# Nanobody design against a VapC family toxin

The target was a type II toxin-antitoxin system VapC family toxin from Actinomycetota.

Target sequence: MSLLLDTATLIWATADPSRLSPAAAAALDGADDLFVSAASAWEVATKHRLGRLPTVGRLIERWDTELERFDLGQLDIAHRHTIRAGAIDVPHHDPFDRIIAAQAEIEDMTLVANDRAFDLFPVRRLW

Starting nanobody, numbered sequentially: EVQLVESGGGLVQAGGSLRLFCAASGFTFDDGLSAWLRQAPGKRREWVALIYSDGSTYYADSVKDRFTISRDNAKNTVSLQMNSLKPEDTAIYFCARKDGPSPLLWGQGTQVTVSS

Predicted starting complex, target first:
């Protein structure tokens, strides 16, 4: 089973795993492949610059190393992902979330996310 | 073929109440996620209330404690009780449904107008 983490799950898995639900923690331990979107890299870097995520400096500075340390694959954004993210007719407008949801749909991954708004997208959510 | 038909919309004075209904054909509401969405003039569509197959419910902050989503499995309907209505609640309200990873399906909507 291939899992895609949303941005909040990435932050919690790398910095505060006690914030993960028991089901999310178990799934992260047992999954064949774990992925993080380039959209999450963009979101983390952006929000840190704006003063909203002060504790992610190490994650940003050591992105490749930190993802490797947690056995997280990097999922690139392709044109098909961004076109789909723009087209999905769902009342959730955060562009980072829309890209992540589109990638989960297209790449047939289960999305690990606490945000119930993801349930409106054509994806499977685990939490 | 799956269809959703909303009803119960209308004109109501601020502070009033209104109950919306959603009838389904081609599926049963108790086997998936159901939602009420709304779109105010000139605004983007937003979700309002969710009810899951297990009966758990969730609400947008803007309507919390004023709106109640419920499901009647015998009639295969989902409803939205709207109390303490404000002019800001004026919108077209859509019933929506999703089954697992399938796309979100919604109806044509019903107009709710709240006059001050």
């Amino acid at each position: 089973m291939s899992l895609l983490l949303d941005t909040a799950t990435l932050i919690w898995a790398t910095a505060d795993p006690s914030r993960l639900s028991p089901a999310a923690a178990a799934a992260l331990d047992g999954a064949d492949d774990l992925f993080v979107s380039a959209a999450s890299a963009w979101e983390v870097a952006t929000k840190h610059r704006l003063g909203r995520l002060p504790t992610v400096g190490r994650l940003i500075e050591r992105w490749d190393t930190e993802l490797e340390r947690f056995d997280l694959g990097q999922l690139d954004i392709a044109h098909r992902h961004t076109i789909r993210a723009g087209a999905i007719d769902v009342p959730h407008h955060d562009p980072f979330d829309r890209i992540i949801a589109a990638q989960a749909e297209i790449e047939d991954m289960t999305l690990v996310a606490n945000d119930r708004a993801f349930d409106l997208f054509p994806v499977r959510r685990l939490w | 073929e799956v269809q959703l038909v909303e009803s119960g919309g209308g004109l109501v004075q601020a502070g009033g109440s209104l109950r919306l209904f959603c009838a389904a054909s081609g599926f049963t509401f108790d086997d998936g996620l159901s939602a009420w969405l709304r779109q105010a003039p000139g605004k983007r569509r937003e979700w309002v209330a969710l009810i899951y197959s297990d009966g758990s419910t969730y609400y947008a902050d803007s309507v919390k404690d004023r709106f109640t989503i419920s499901r009647d499995n015998a009639k295969n309907t989902v409803s939205l009780q709207m109390n303490s209505l404000k002019p800001e609640d004026t919108a077209i309200y859509f019933c929506a449904r999703k089954d697992g990873p399938s796309p979100l399906l919604w109806g044509q909507g019903t107009q709710v107008t709240v006059s001050s």

All complexes described here were modeled, and the binding outcomes are predictions rather than measurements.

## Round 1: L50->P

Due to L50->P in the binder's CDR2, the predicted interaction was undermined. L50 had only grazed target L120, and the variant could not be placed reliably. Proline restricts the backbone and lacks an amide hydrogen, so it may have disturbed the local fold.

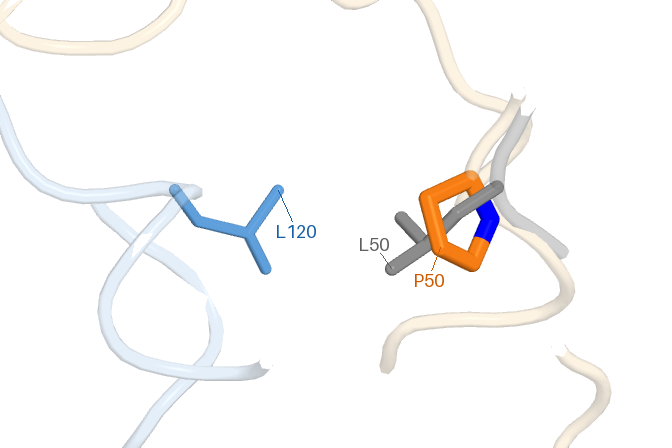
L50->P is shown near target L120, laid onto the earlier pose, with the old side chain gray, the new one orange and target residues blue. Dashes in these pictures mark polar contacts in a single prediction; the text follows the consensus of the predictions, so the two can differ.

## Round 2: K98->W and P101->I

Predicted binding with K98->W and P101->I, both in CDR3, worsened sharply. Binder K98 had hydrogen-bonded to the backbone of target D119, F121 and V123, while P101 rested against V123. No dependable pose emerged. Losing lysine's flexible, charged donor was a plausible cause, but the replacements could not be judged separately.

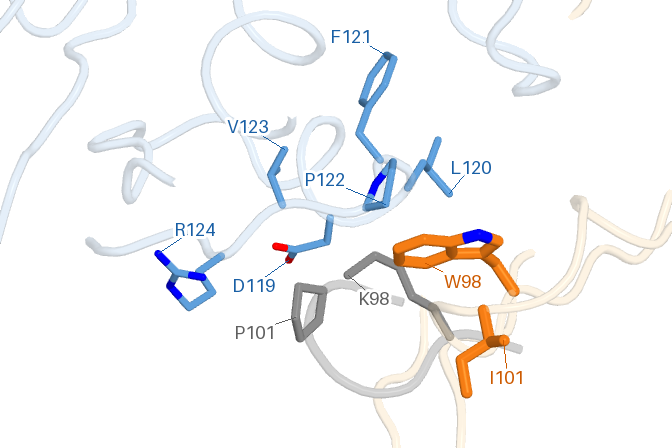
K98->W and P101->I are shown with target residues D119 through R124.

## Round 3: L50->V

As far as binding the target went, L50->V was predicted to be highly detrimental. Leucine's faint contact with target L120 hardly explained this, and the variant's placement was uncertain. The shorter valine may have left the binding face poorly filled.

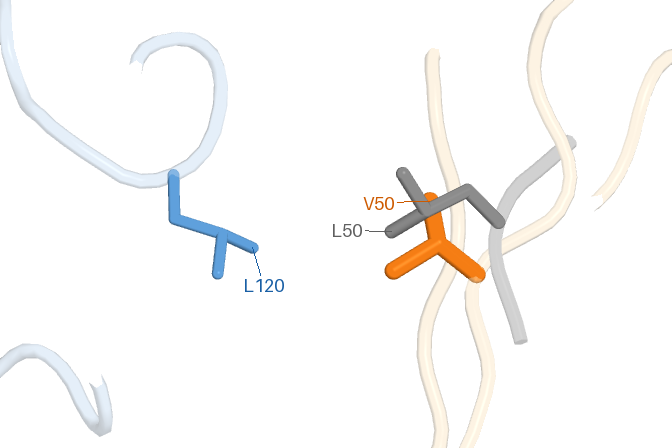
L50->V is shown beside target L120.

## Round 4: K98->V

After K98->V, the binder likely bound far more loosely. The model found no convincing pose. Valine's short hydrocarbon side chain cannot reproduce lysine's hydrogen bonds, suggesting that the target backbone around D119 to V123 called for a long donor.

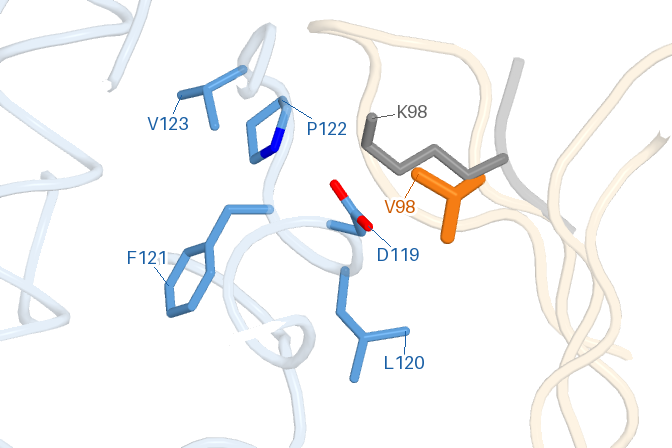
K98->V is laid onto the earlier pose beside target D119 through V123.

## Round 5: Y58->F and P103->G

It would seem that Y58->F in CDR2 and P103->G in CDR3 left predicted affinity about where it was. F58 lost tyrosine's hydrogen bond to target R116 but still lay against it, and G103, like proline, only brushed target P122. Binder L104 gained packing with target P91, while K98 lost some of its own. The hydroxyl thus looked dispensable in this pairing. The starting design remained the current lead.

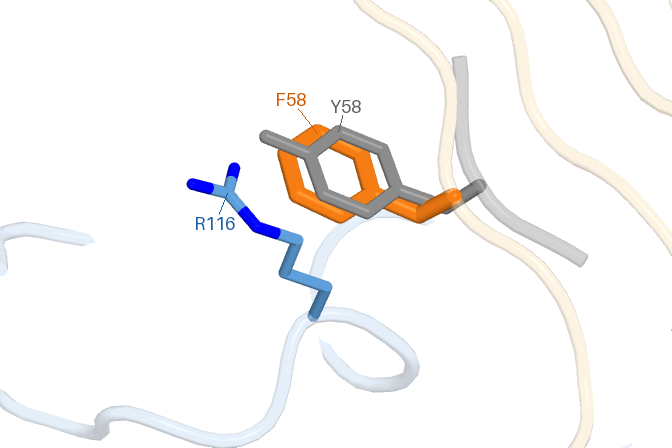
Y58->F is shown beside target R116.

## Round 6: Y58->R and L104->T

Due to Y58->R and the CDR3 replacement L104->T, the modeled interaction was severely undermined. Y58 had engaged target R116, and L104 had lightly touched target P91 and L120. The variant had no trustworthy pose. Repulsion between the arginines or the loss of leucine's nonpolar bulk could have been responsible.

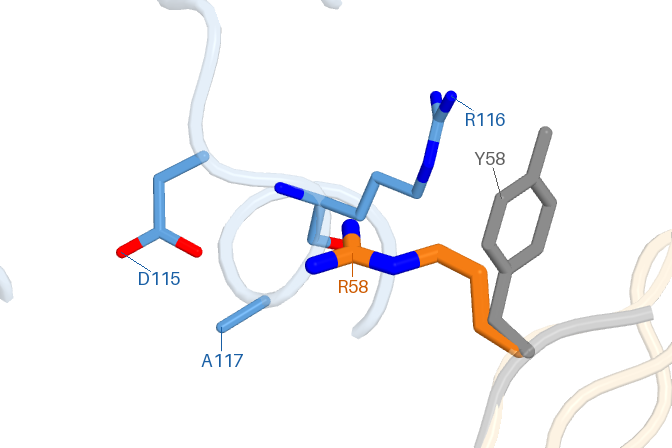
Y58->R is laid onto the earlier pose near target D115, R116 and A117.

## Round 7: Y58->E and P101->K

Binding with Y58->E and P101->K worsened in the prediction. E58 formed a salt bridge with target R116. K101 formed another with target D108 and lay along P122, V123 and R124, bringing its positive charge close to that arginine. Meanwhile, binder R45 lost its salt bridge to target D89, and K98 its hydrogen bond to V123. Those losses and the repulsion may have outweighed the new charge pairs.

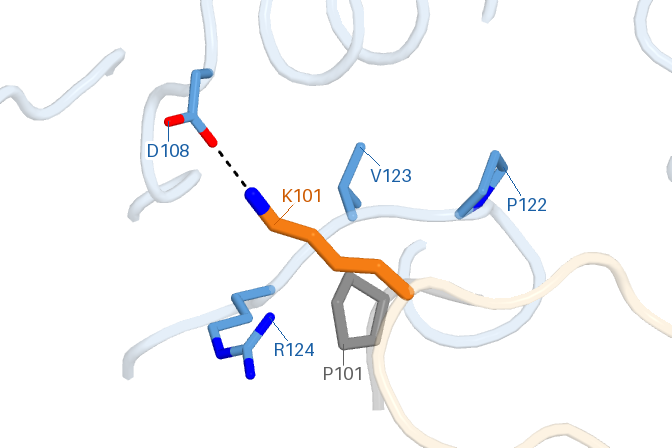
P101->K is shown with target D108, P122, V123 and R124.

## Round 8: S102->M

For target binding, S102->M in CDR3 was predicted to be roughly neutral. Serine had skimmed target P122, and methionine made no lasting contact, suggesting a peripheral position. Binder L104 gained packing on target P91, while K98 lost hydrogen bonds to D119 and V123. The replacement was not kept.

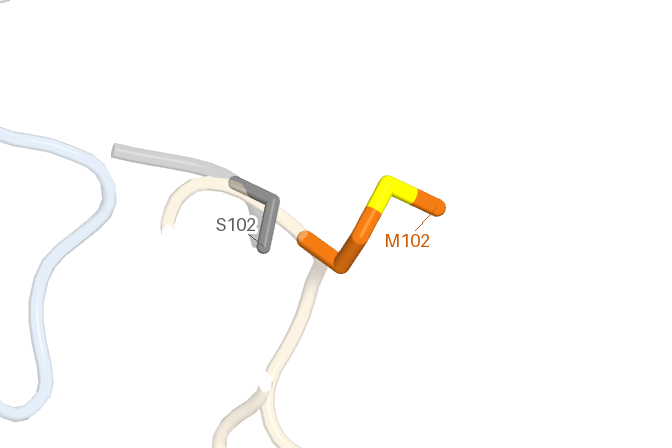
S102->M is shown with no target residue close enough to draw.

## Round 9: L104->I

After L104->I, the binder was expected to bind much more loosely. Leucine's marginal contacts with target P91 and L120 did not account for this, and no reliable pose was found. Isoleucine, like the threonine tried earlier, branches next to the backbone, which might have unsettled CDR3.

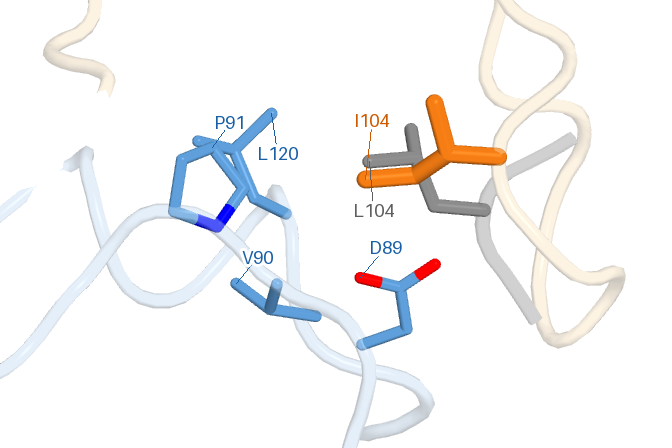
L104->I is shown with target D89, V90, P91 and L120.

## Round 10: L50->I and Y52->F

Together, L50->I and Y52->F in CDR2 appeared to leave predicted affinity higher. The pose shifted. Where L50 had grazed target L120, I50 packed against P91. Y52 had hydrogen-bonded to target D119, whereas F52 settled against R116, A117 and L120.

Binder L33 also reached target L120, and W47 gained a hydrogen bond to the backbone of D89. The salt bridge to D89 passed from binder R45 to R44, while L37 lost its packing on P91. Better nonpolar coverage around L120 may have driven the gain, though neither replacement could be credited alone. This variant became the current lead.

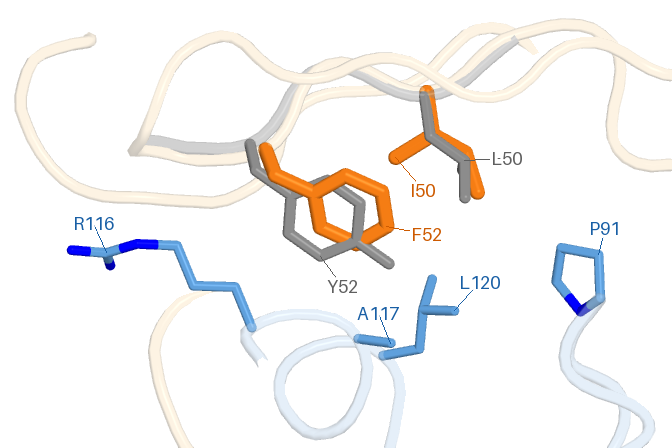
L50->I and Y52->F are shown with target P91, R116, A117 and L120, the old binder laid onto the new pose.

## Round 11: K98->R

Due to K98->R, the predicted interaction was strongly reinforced. In the current lead, K98 had hydrogen-bonded to the backbone of target D119 and F121 and leaned on L120. R98 instead bonded to the L120 backbone and packed against F121 and P122. Arginine's broad, flat end probably suited this loop by combining a positive donor with a packing surface. The gain came despite losing binder R44's salt bridge and P101's contact with target P122. The replacement joined I50 and F52 in the current lead.

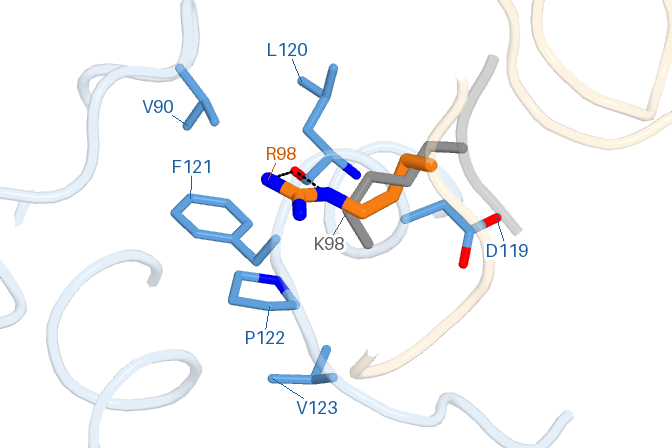
K98->R is shown with target V90 and D119 through V123.

## Round 12: L33->G and S56->T

Modeled binding with L33->G in CDR1 and S56->T in CDR2 worsened greatly. L33 had covered target D119 and L120, and S56 had hydrogen-bonded to R116. Neither new residue held a steady contact, and binder P101 came away from target V123. A gap left by glycine, the lost hydrogen bond, or both could have explained the decline.

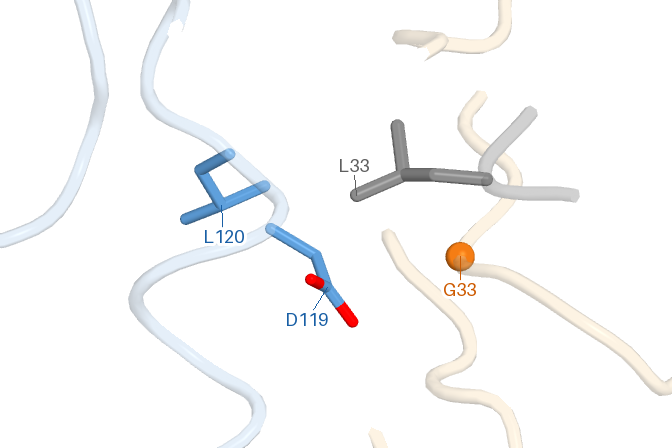
L33->G is shown beside target D119 and L120.

## Round 13: P101->Y

As far as predicted binding went, P101->Y was very detrimental. Proline had fitted against target V123 and R124, but the larger tyrosine only skimmed these and P122. Proline's compact ring may have both matched this surface and held CDR3 in shape.

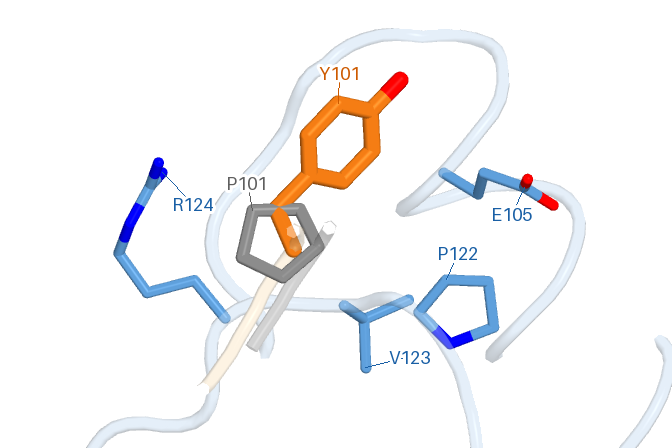
P101->Y is shown with target E105, P122, V123 and R124.

## Round 14: F29->S and F52->Y

After F29->S in CDR1 and F52->Y, the binder likely bound much less tightly. Binder position 29 had no steady target contact with either residue, and Y52 packed on target R116 and L120 just as F52 had. The contacts therefore offered no explanation. Weakened internal support for CDR1 or a poorly accommodated hydroxyl were both possible.

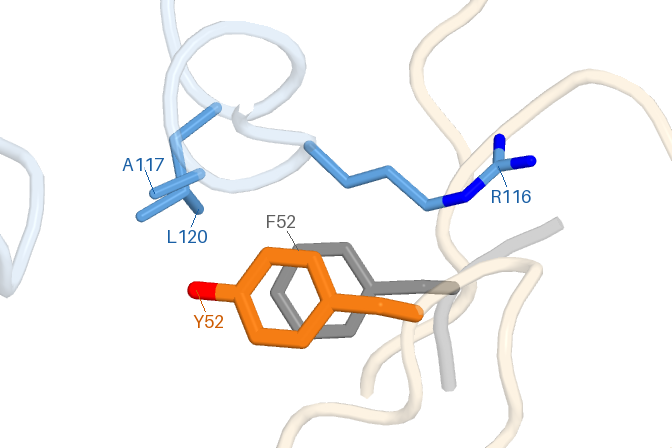
F52->Y is shown with target R116, A117 and L120.

## Round 15: P101->L

It would seem that P101->L left computed affinity far lower. Proline's contacts with target V123 and R124 gave way to an uncertain pose. As with tyrosine, a larger hydrophobic side chain was no substitute, again suggesting that proline's shape or rigidity mattered.

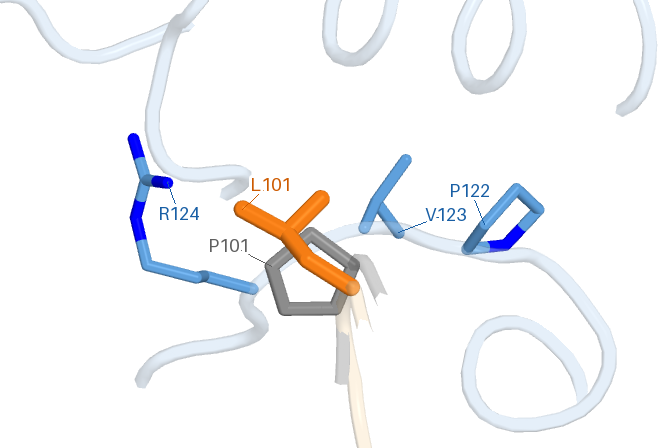
P101->L is shown with target P122, V123 and R124.

## Round 16: F52->L

Due to F52->L, the interaction was predicted to be badly undermined. Leucine kept contact with target L120 but exchanged R116 for D119. Binder Y58 gained packing on L120, while L33, W47 and R98 lost theirs on target D119, V90 and F121, respectively. The flat phenyl ring probably spanned R116 and L120 in a way that leucine could not.

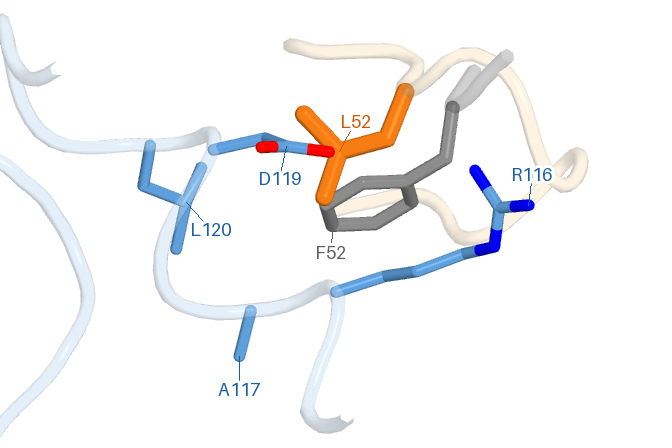
F52->L is shown with target R116, A117, D119 and L120.

## Round 17: F52->P

Binding with F52->P was expected to worsen drastically. The ring that had lain against target R116 and L120 was gone, and the variant could not be positioned with confidence. Proline probably lacked the reach and may also have distorted CDR2.

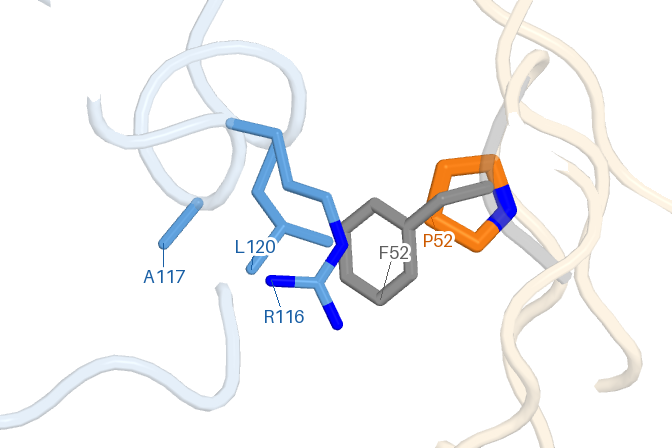
F52->P is laid onto the earlier pose beside target R116, A117 and L120.

## Round 18: I50->G and G100->S

For binding the target, I50->G with G100->S in CDR3 was predicted to be strongly detrimental. G50 gave up isoleucine's packing on target P91 and L120. S100 hydrogen-bonded to the backbone of target D119 and F121, where glycine had made only glancing contact with the loop. Binder R98 gained packing on L120, and L33 lost it on D119. A cavity at position 50 plausibly outweighed the new bonds, although serine's own effect remained unknown.

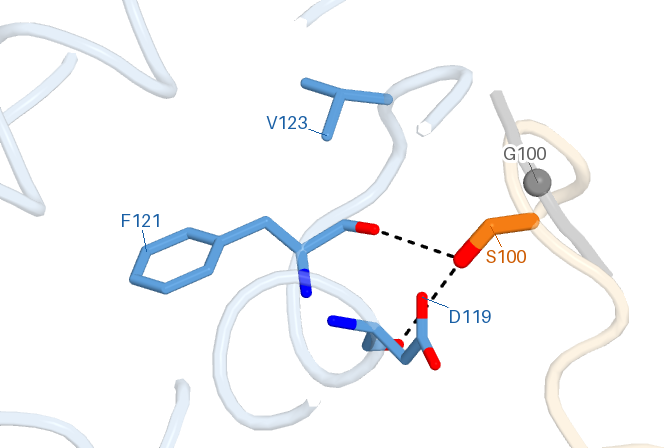
G100->S is shown with target D119, F121 and V123.

## The final design

The best design was that of round 11, carrying L50->I, Y52->F and K98->R. It had a confidently modeled interface and was predicted to bind far better than the starting nanobody.

Final sequence: EVQLVESGGGLVQAGGSLRLFCAASGFTFDDGLSAWLRQAPGKRREWVAIIFSDGSTYYADSVKDRFTISRDNAKNTVSLQMNSLKPEDTAIYFCARRDGPSPLLWGQGTQVTVSS

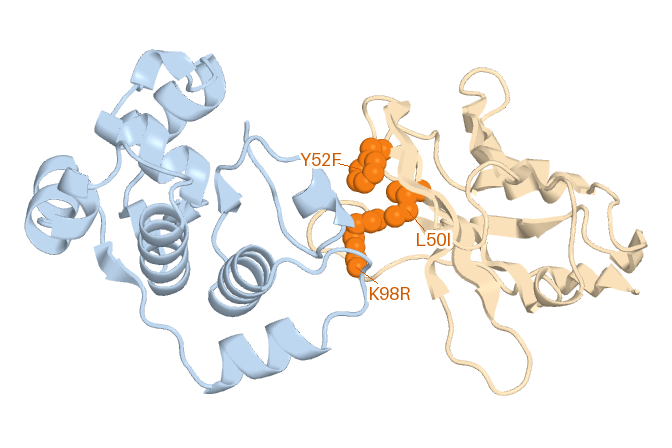
The final complex is shown with the target pale blue, the binder pale orange and the side chains that differ from the start as orange spheres.

## What the predictions favored

The predictions favored nonpolar coverage of the target's helical L120 and loop residue P91. Binder L33, I50 and F52 surrounded L120, while W47, I50 and Y58 met P91, with W47 also hydrogen-bonding to the D89 backbone. Position 50 did best with a large aliphatic side chain, and position 52 with a phenyl ring that also reached target R116. Binder D54 and S56 gave that arginine a salt bridge and a hydrogen bond, although D54 was never varied.

Along target L120 to R124, the models preferred a long, positive donor at binder position 98, arginine above lysine, and a compact proline at 101. They disfavored shrinking positions 50, 52 or 98, putting bulkier residues at 101, and replacing L104 even conservatively. Variants that added salt bridges or hydrogen bonds while giving up established contacts were not reliably better, so the predictions favored preserving the fit around L120 first.